Nanobody substitutions against a Deinococcus PRC-barrel protein

The starting design is a nanobody (VHH) that sets all three CDR loops against a PRC-barrel domain-containing protein from Deinococcus, covering a helix and nearby strands and loops. All structures and changes in binding here come from computation, not measurement.

Target sequence: MTQHDDNSPDLLEKLGDSNMMLSDPSDDVRGRKVVDTHGEMLGHVSALFIDKQGRKVRFLQVGAGGFLGLGEREFLVPIEDVSSTTRAEVHINHSRDHVIAAPPFDPELTTKYDREFFDPYYGYYGLAPYWAGRY

Starting nanobody: QVQLQESGGGLVQPGGSLRLSCAASGSGIRINAMGWYRQAPGKQREQVATIASDGVTNYADSVKGRFTISRDNAKNTVYLQMNSLKPEDTAVYYCNAPWFTSDDRLLESWGQGTQVTVSS

Backbone model:
Amino acid sequence: MTQHDDNSPDLLEKLGDSNMMLSDPSDDVRGRKVVDTHGEMLGHVSALFIDKQGRKVRFLQVGAGGFLGLGEREFLVPIEDVSSTTRAEVHINHSRDHVIAAPPFDPELTTKYDREFFDPYYGYYGLAPYWAGRY
Amino acid sequence: QVQLQESGGGLVQPGGSLRLSCAASGSGIRINAMGWYRQAPGKQREQVATIASDGVTNYADSVKGRFTISRDNAKNTVYLQMNSLKPEDTAVYYCNAPWFTSDDRLLESWGQGTQVTVSS
């Protein structure tokens, strides 16, 4: 049996799914408004995906659209696309148009948040994955 | 508000090609992201390809290397060039344009669909 449960770099976890805490609590941007490169609102940070080993945020889950919480679409934004944060806002380096054209994400249908799952998002944003060349 | 009209579907033999077009219209609109989805009988609608306003594209794995999405901003039109077609590509193809309202709600406009049939 080659199961590697202690292979933490292969899986990200949503903050709050366990007792895990961020290494820097100021990185907890859940609930903040996400503002695109043109100053336009994309949505709000609805979840954070964290690296278990370093306890760092690697992806934002951003909830956009919907009516009274129904029909809201969820999008993934790599932390490397964040240009700045304030108490109220997270600013990203792409337009909201760019974000909504990304590979589809359905949190109700996703069962495993491993490197294979996240790799297409790094490719879409033209970024090296956080696990590439890092230890 | 964005209205979408697809064209270019039809019947084609395996290995053949089709080019789908989707013209977008609407008063006071700015055409941003656009994409193509497809739905075969008894299956869920699936994403085929998207193109952002900056030209960045995304493709489903099943069509990479065979399909190409492109846009002509002067005509407010997006195209899907479909090459090396297979029977598995048989579906109704829908054009999609997500857009934000003035109060930052995300809405989607969908075309009526165009049938693509690949049969031997």
């Amino acid at each position: 049996m080659t199961q590697h449960d202690d292979n933490s770099p292969d899986l990200l976890e949503k903050l709050g799914d366990s007792n895990m805490m961020l290494s820097d609590p100021s990185d907890d941007v859940r609930g903040r408004k996400v503002v695109d490169t043109h100053g336009e609102m994309l949505g709000h940070v609805s979840a954070l995906f964290i690296d278990k080993q370093g306890r760092k945020v690697r992806f934002l889950q951003v909830g956009a659209g919907g009516f009274l919480g129904l029909g809201e679409r969820e999008f993934l934004v790599p932390i490397e696309d964040v240009s700045s944060t304030t108490r109220a806002e997270v600013h990203i380096n792409h337009s909201r148009d760019h974000v909504i054209a990304a590979p589809p994400f359905d949190p109700e249908l996703t069962t495993k948040y491993d490197r294979e799952f996240f790799d297409p998002y790094y490719g879409y944003y033209g970024l090296a994955p956080y696990w590439a060349g890092r230890y | 508000q964005v209205q979408l009209q697809e064209s270019g579907g039809g019947l084609v033999q395996p290995g053949g090609s089709l080019r789908l077009s989707c013209a977008a219209s609407g008063s006071g609109i700015r055409i941003n992201a656009m994409g193509w989805y497809r739905q075969a009988p008894g299956k869920q609608r699936e994403q085929v390809a998207t193109i952002a306003s900056d030209g960045v594209t995304n493709y489903a794995d099943s069509v990479k290397g065979r399909f190409t999405i492109s846009r002509d901003n002067a005509k407010n039109t997006v195209y899907l060039q479909m090459n090396s077609l297979k029977p598995e590509d048989t579906a109704v193809y829908y054009c999609n344009a997500p857009w934000f309202t003035s109060d930052d709600r995300l809405l989607e406009s969908w075309g009526q669909g165009t049938q693509v049939t690949v049969s031997s």

Numbering is sequential along each chain, not by an antibody scheme. CDR1 meets target D97 on the helix, while CDR2 reaches target D97, H98, A101, P103 and Y124. CDR3 covers target I100 and F75 and forms salt bridges with target R96 and R73. Each step makes substitutions in the reference, the best nanobody so far.

1. Binder A33 hydrogen-bonds through its backbone to target D97, V56 touches target H98 and Y124, and D104 meets target M41 and pairs with R96. Is A33M with V56L and D104L an upgrade? Result: No, a large predicted downgrade, with no reliable binding pose. Losing the salt bridge or crowding the interface could be responsible.

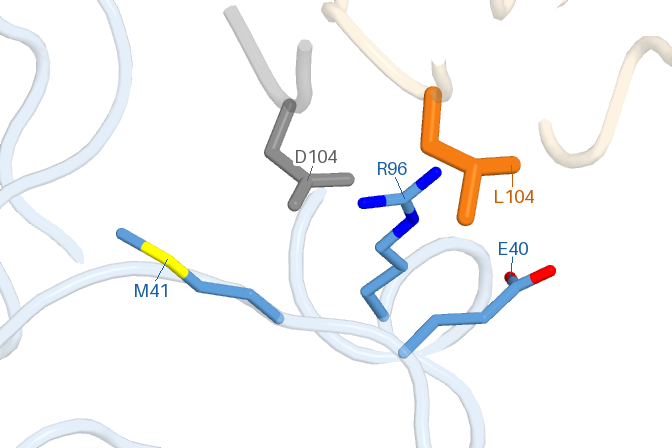
D104L overlaid on the earlier pose near target E40, M41 and R96, with the old side chain gray, the new one orange and target residues blue. Throughout, dashed lines are the polar contacts of just the one model drawn; some don't hold up in repeat predictions, and the text doesn't count them.

2. Binder T50 and S53 hydrogen-bond to target A101 and D97, respectively. N58 touches target P103 and Y124, and L106 lies against target A64, R73, F75 and I100. Does the T50I, S53R, N58T, L106F variant hold the target more tightly? Result: Seemingly not; its predicted grip loosens. F106 keeps the leucine's partners and adds a backbone hydrogen bond with target G65, while T58 bonds to target A101 but leaves Y124. The hydrogen bonds lost at binder positions 50 and 53 may outweigh the gains.

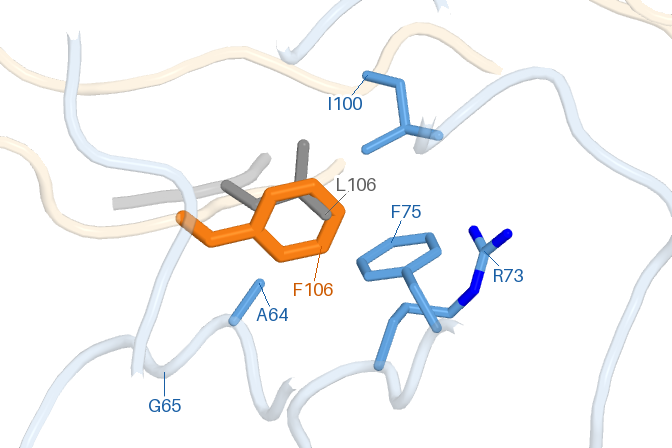
L106F among target A64, G65, R73, F75 and I100.

3. Binder F100 rests on target R96 and I100, D104 pairs with that arginine, and L106 covers the patch around target F75. Would F100M, D104R and L106T hurt the binder's grip? Result: Yes, predicted binding weakens greatly, and no dependable pose emerges. Plausibly, R104 repels target R96 while the other substitutions cover less nonpolar surface.

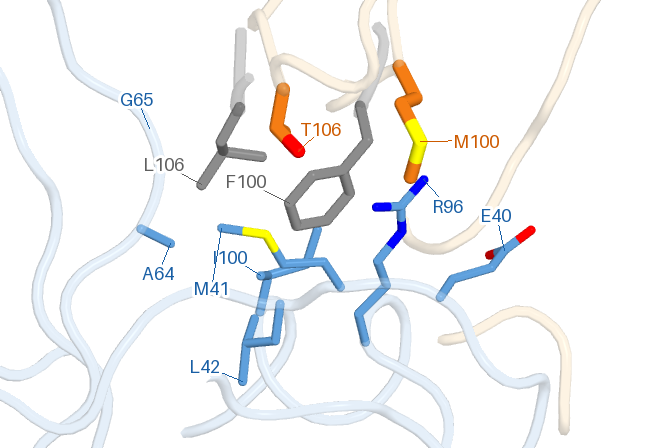
F100M and L106T overlaid on the earlier pose near target L42, A64, R96 and I100.

4. Binder A52 only grazes target D97, H98, A101 and Y124. What happens to binding with A52Y? Result: It is predicted to get much weaker, and the nanobody cannot be placed with confidence. The alanine probably occupies a space too tight for an aromatic ring, so light contact need not mean spare room.

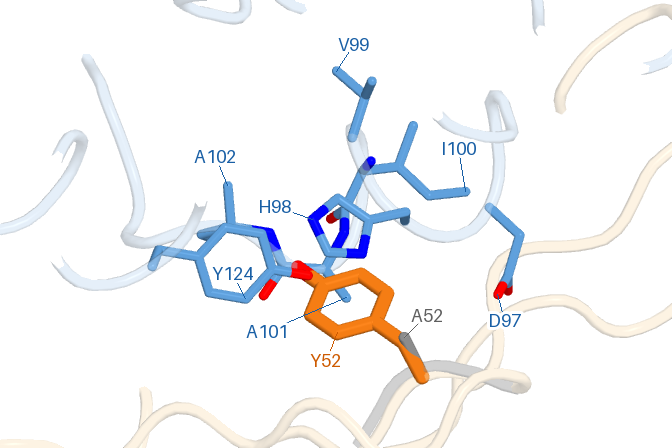
A52Y overlaid on the earlier pose near target D97, H98, A101 and Y124.

5. Binder I29 has no stable target contact, N32 touches target D97, D54 brushes target H98, and V56 meets target H98 and Y124. After I29V, N32S, D54E and V56A, does binding go down? Result: No, it is predicted to go up, and this variant becomes the reference. S32 stays on target D97, A56 keeps target Y124, and V29 remains out of contact. The longer E54 hydrogen-bonds to target S95, which may help, though no substitution is isolated. The gain comes despite A33 losing its backbone bond and despite like charges meeting, E54 near target D97 and R30 near target R96.

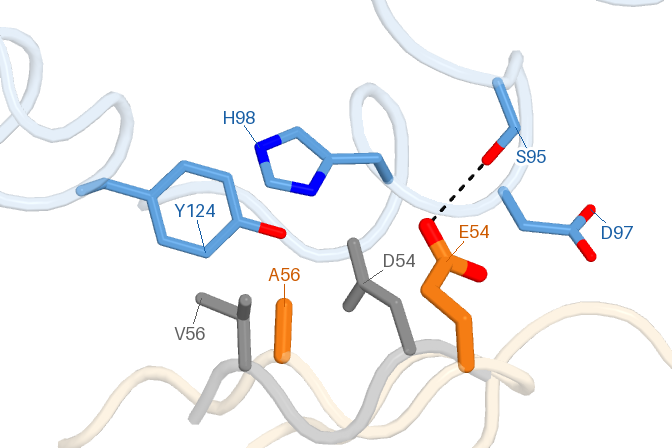
V56A and D54E with target S95, D97, H98 and Y124.

6. Binder E54 now bonds to target S95, N58 lies on target P103 and Y124, and P98 touches target I100. Is E54K with N58S and P98M an upgrade? Result: Yes, a predicted upgrade, and all three are carried forward. S58 keeps both partners and hydrogen-bonds to the backbone of target A101. M98 stays on target I100, while K54 loses the bond and merely skims target H38. The serine's bond or a better fit by flexible methionine could explain the gain.

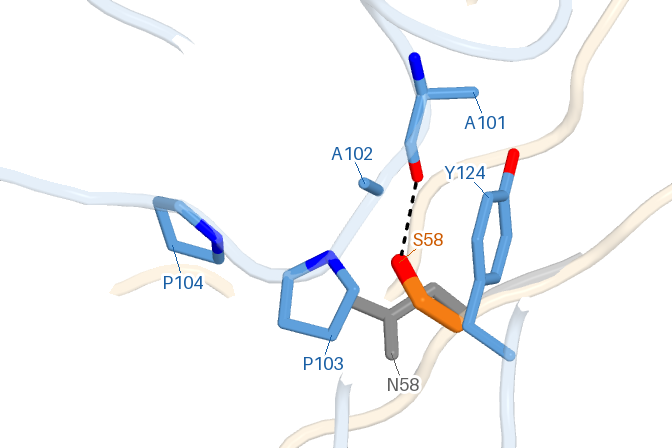
N58S beside target A101, P103 and Y124.

7. Binder A56 and S58 touch target Y124, with S58 also reaching target A101 and P103. M98 meets target I100, and D104 pairs with target R96. Does the A56V, S58Y, M98P, D104G variant hold on more tightly? Result: Seemingly not; its modelled grip loosens sharply. V56 and P98 keep their partners, but Y58 lies on target P103 and P104 without the serine's hydrogen bond, and G104 cannot form a salt bridge. These polar losses are likely contributors.

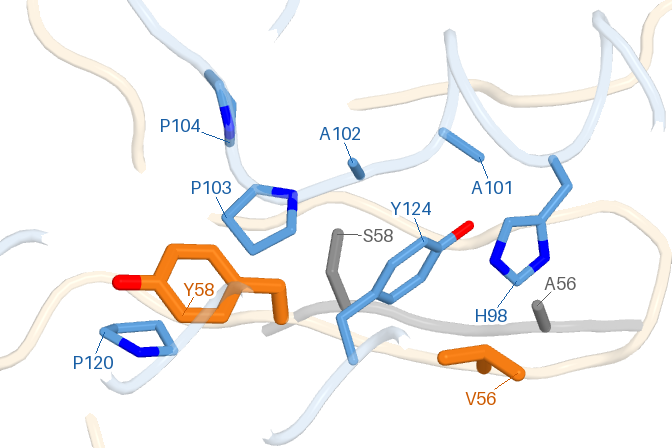
S58Y and A56V near target A101, P103, P104 and Y124.

8. Binder S58 bonds to the backbone of target A101 and touches P103 and Y124. Would S58N alone hurt the grip? Result: Yes, it is expected to weaken binding greatly. N58 keeps only target P103, the nanobody shifts, and binder R30 loses a salt bridge with target D97. Serine's short hydroxyl side chain seems to fit against this backbone better than a longer amide.

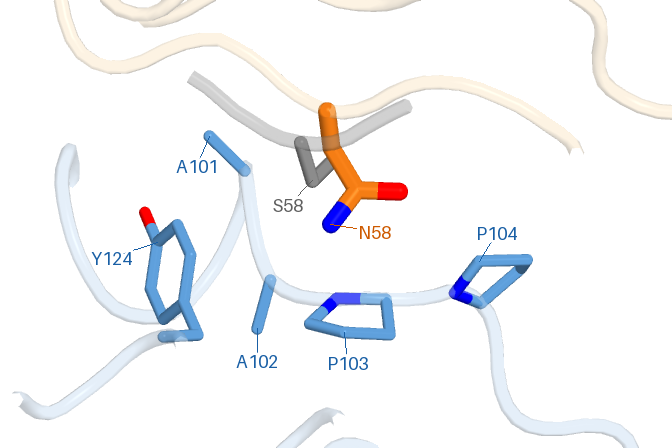
S58N beside target A101, P103 and Y124.

9. Binder T50 touches target A101, A56 touches target Y124, and F100 covers target R96 and I100. What happens with T50L, A56G and F100G? Result: Computed binding gets much weaker. L50 keeps its partner, but G56 scarcely reaches the target and G100 loses steady contact. The pose moves, adding hydrogen bonds to target R73 and A102 but parting binder L106 from target F75. The glycines probably remove packing that these bonds cannot replace.

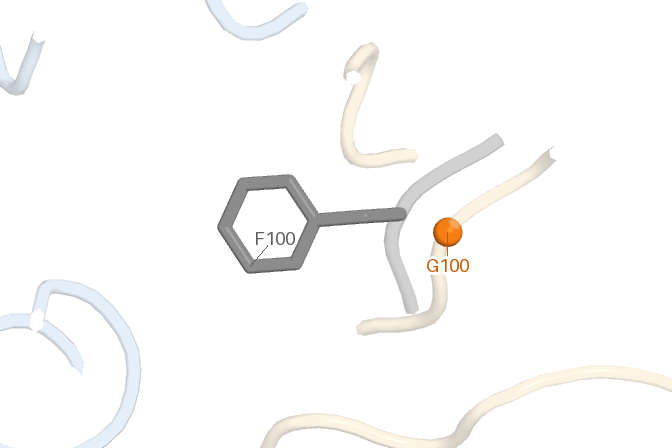
F100G, with the old binder overlaid on the new pose and no target residue close enough to draw.

10. Binder K54 makes only glancing contact with target H38. After K54E, does binding go down? Result: No, predicted binding goes up, making this the new reference. E54 hydrogen-bonds to target H38 and S95, apparently outweighing the nearby negative charge of target D97. This suggests that step 6 improved in spite of its lysine.

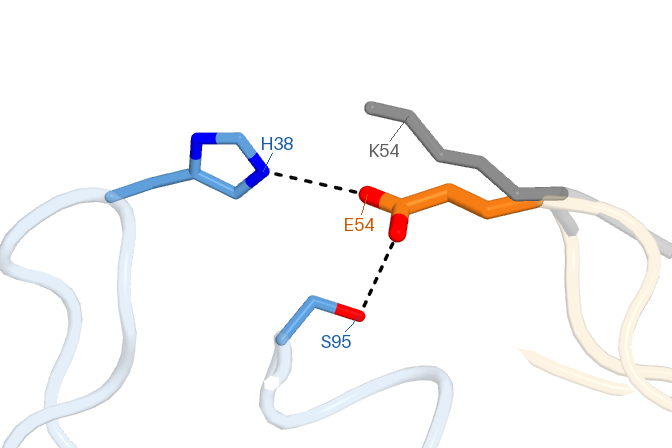
K54E with target H38 and S95.

11. Binder E54 bonds to target H38 and S95, F100 lies against target L42, R96 and I100, and D104 pairs with target R96. Does the E54S, F100K, D104I variant gain or lose affinity? Result: It loses a great deal of predicted affinity and has no trustworthy pose. Putting lysine beside target R96 while removing that arginine's acidic partner is a plausible cause.

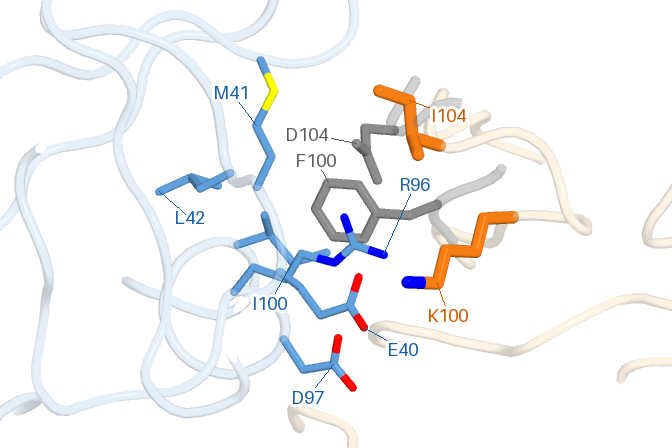
F100K and D104I overlaid on the earlier pose near target M41, L42, R96 and I100.

12. Binder A33 rests against target I100. Is A33V an upgrade? Result: No, more of a predicted sidegrade, so the reference keeps alanine. V33 touches target A101 as well as I100, and E54 gains a hydrogen bond to target H98. The contacts do not explain why these additions bring no benefit.

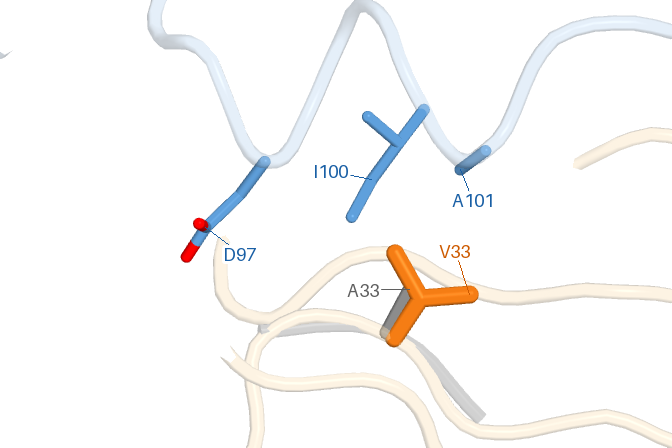
A33V with target D97, I100 and A101.

13. Binder I51 grazes target A101, while D104 and E108 form salt bridges with target R96 and R73. Does the I51P, D104N, E108Q variant hold on more tightly? Result: Seemingly not; its predicted grip is far looser, with no reliable pose. The amides preserve size but remove the charge both bridges need, and proline may distort the binder's backbone. Either effect could account for the loss.

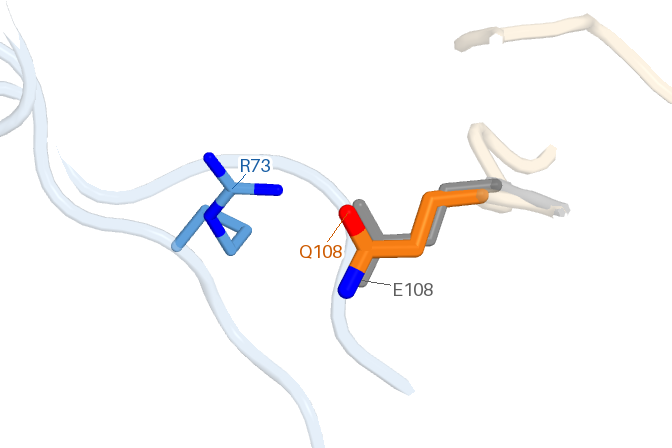
E108Q overlaid on the earlier pose beside target R73.

14. Binder S32 and T50 hydrogen-bond to target D97 and A101, A33 touches target I100, and R105 leans on target F67. Would S32R, A33E, T50L and R105A hurt the grip? Result: Yes, modelled binding weakens severely, and the placement becomes uncertain. Long, charged side chains at binder positions 32 and 33 may fit poorly against the helix, and leucine lacks threonine's hydroxyl.

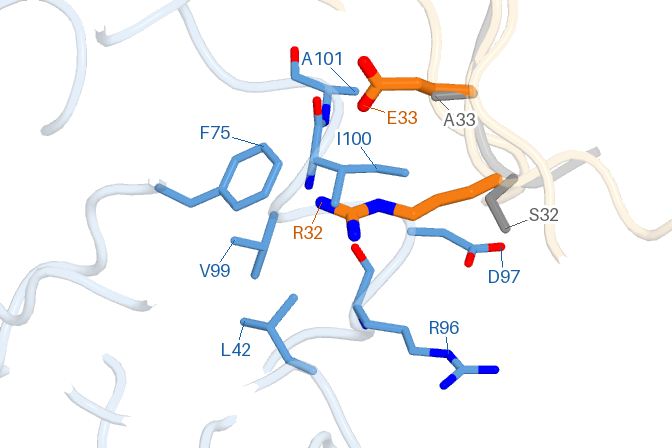
S32R and A33E overlaid on the earlier pose near target R96, D97, I100 and A101.

15. Binder R105 lies against target F67. What happens to binding with R105V? Result: The prediction is roughly unchanged, and the reference stays. V105 makes no lasting contact, while E54 picks up packing with target H98. The arginine's contact therefore appears dispensable.

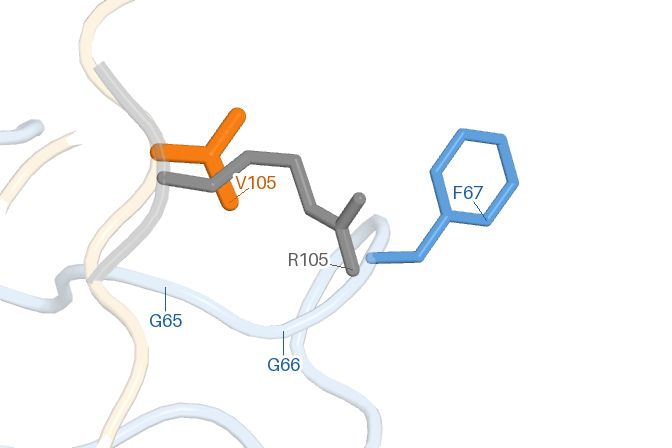
R105V near target G65, G66 and F67.

16. Binder S32 bonds to target D97, A56 and S58 touch target Y124, and D104 meets target M41 and R96. After S32D, A56V, S58Y and D104G, does binding go down? Result: Yes, it is predicted to go down. V56 adds target H98 and Y58 adds target P103 and P104, but D32 touches target D97 without a hydrogen bond and G104 loses contact. The extra packing seems not to repay the lost polar interactions.

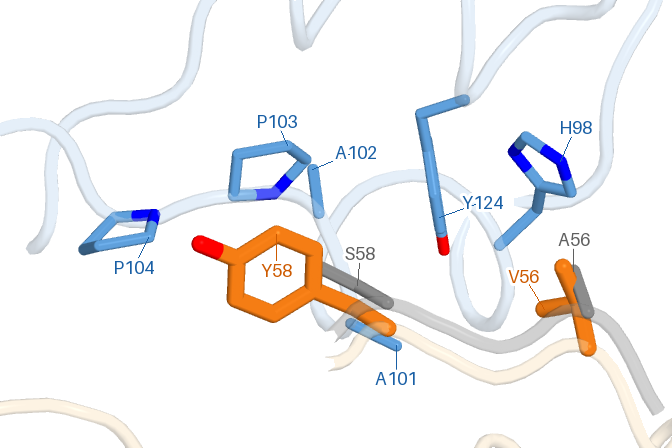
S58Y and A56V with target H98, P103, P104 and Y124.

17. Binder S32 bonds to target D97 and E54 to target H38 and S95, while A56 and M98 touch target Y124 and I100. Does restoring starting residues with S32N, E54D, A56V and M98P gain or lose affinity? Result: It loses predicted affinity by a wide margin. Packing persists and backbone bonds to target D97 return, but positions 32 and 54 lose their hydrogen bonds and binder R30 its salt bridge. Aspartate is probably too short to reach glutamate's partners, though the blame cannot be assigned to one substitution.

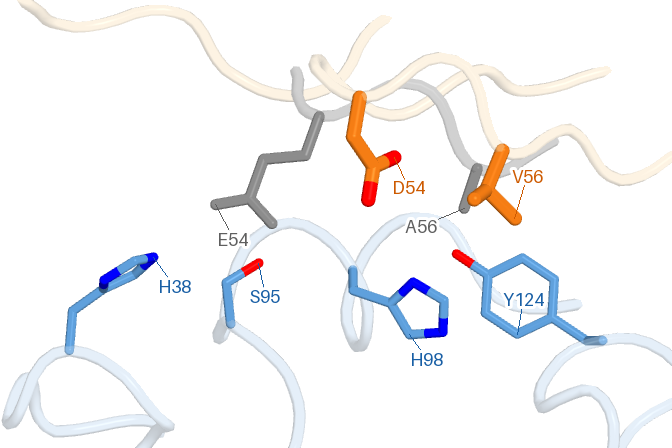
E54D and A56V with target H38, S95, H98 and Y124.

The best design is the reference from step 10, which carries I29V, N32S, D54E, V56A, N58S and P98M. Its interface is confidently modelled, and it is predicted to bind far better than the start.

Final nanobody: QVQLQESGGGLVQPGGSLRLSCAASGSGVRISAMGWYRQAPGKQREQVATIASEGATSYADSVKGRFTISRDNAKNTVYLQMNSLKPEDTAVYYCNAMWFTSDDRLLESWGQGTQVTVSS

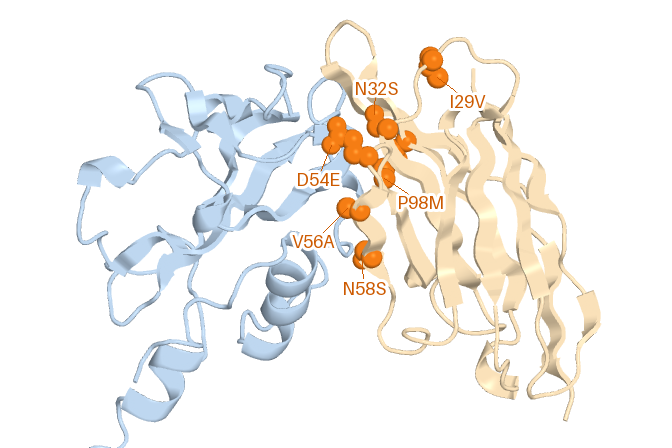
The whole final complex, with the target pale blue, the binder pale orange and side chains that differ from the start as orange spheres.

Against this target, the predictions favor compact binder residues along the helix and beside target Y124, with polar groups placed to reach their partners. Single substitutions give the clearest evidence: alanine over tyrosine at 52, serine over asparagine at 58, and glutamate over lysine at 54, facing target H38 and S95. Binder S32, T50, S53, A56 and M98 belong to the favored arrangement, but are tested only in combinations.

In CDR3, also judging from combinations, the predictions favor large nonpolar side chains at 100 and 106, covering target L42, F75 and I100, and acids at 104 and 108, pairing with target R96 and R73. Binder positions 33 and 105 tolerate valine without gain. The predictions argue against bulk at 52 or 58, removing the ring at 100, neutralizing or reversing the CDR3 acids, and trading hydrogen bonds and salt bridges for extra packing.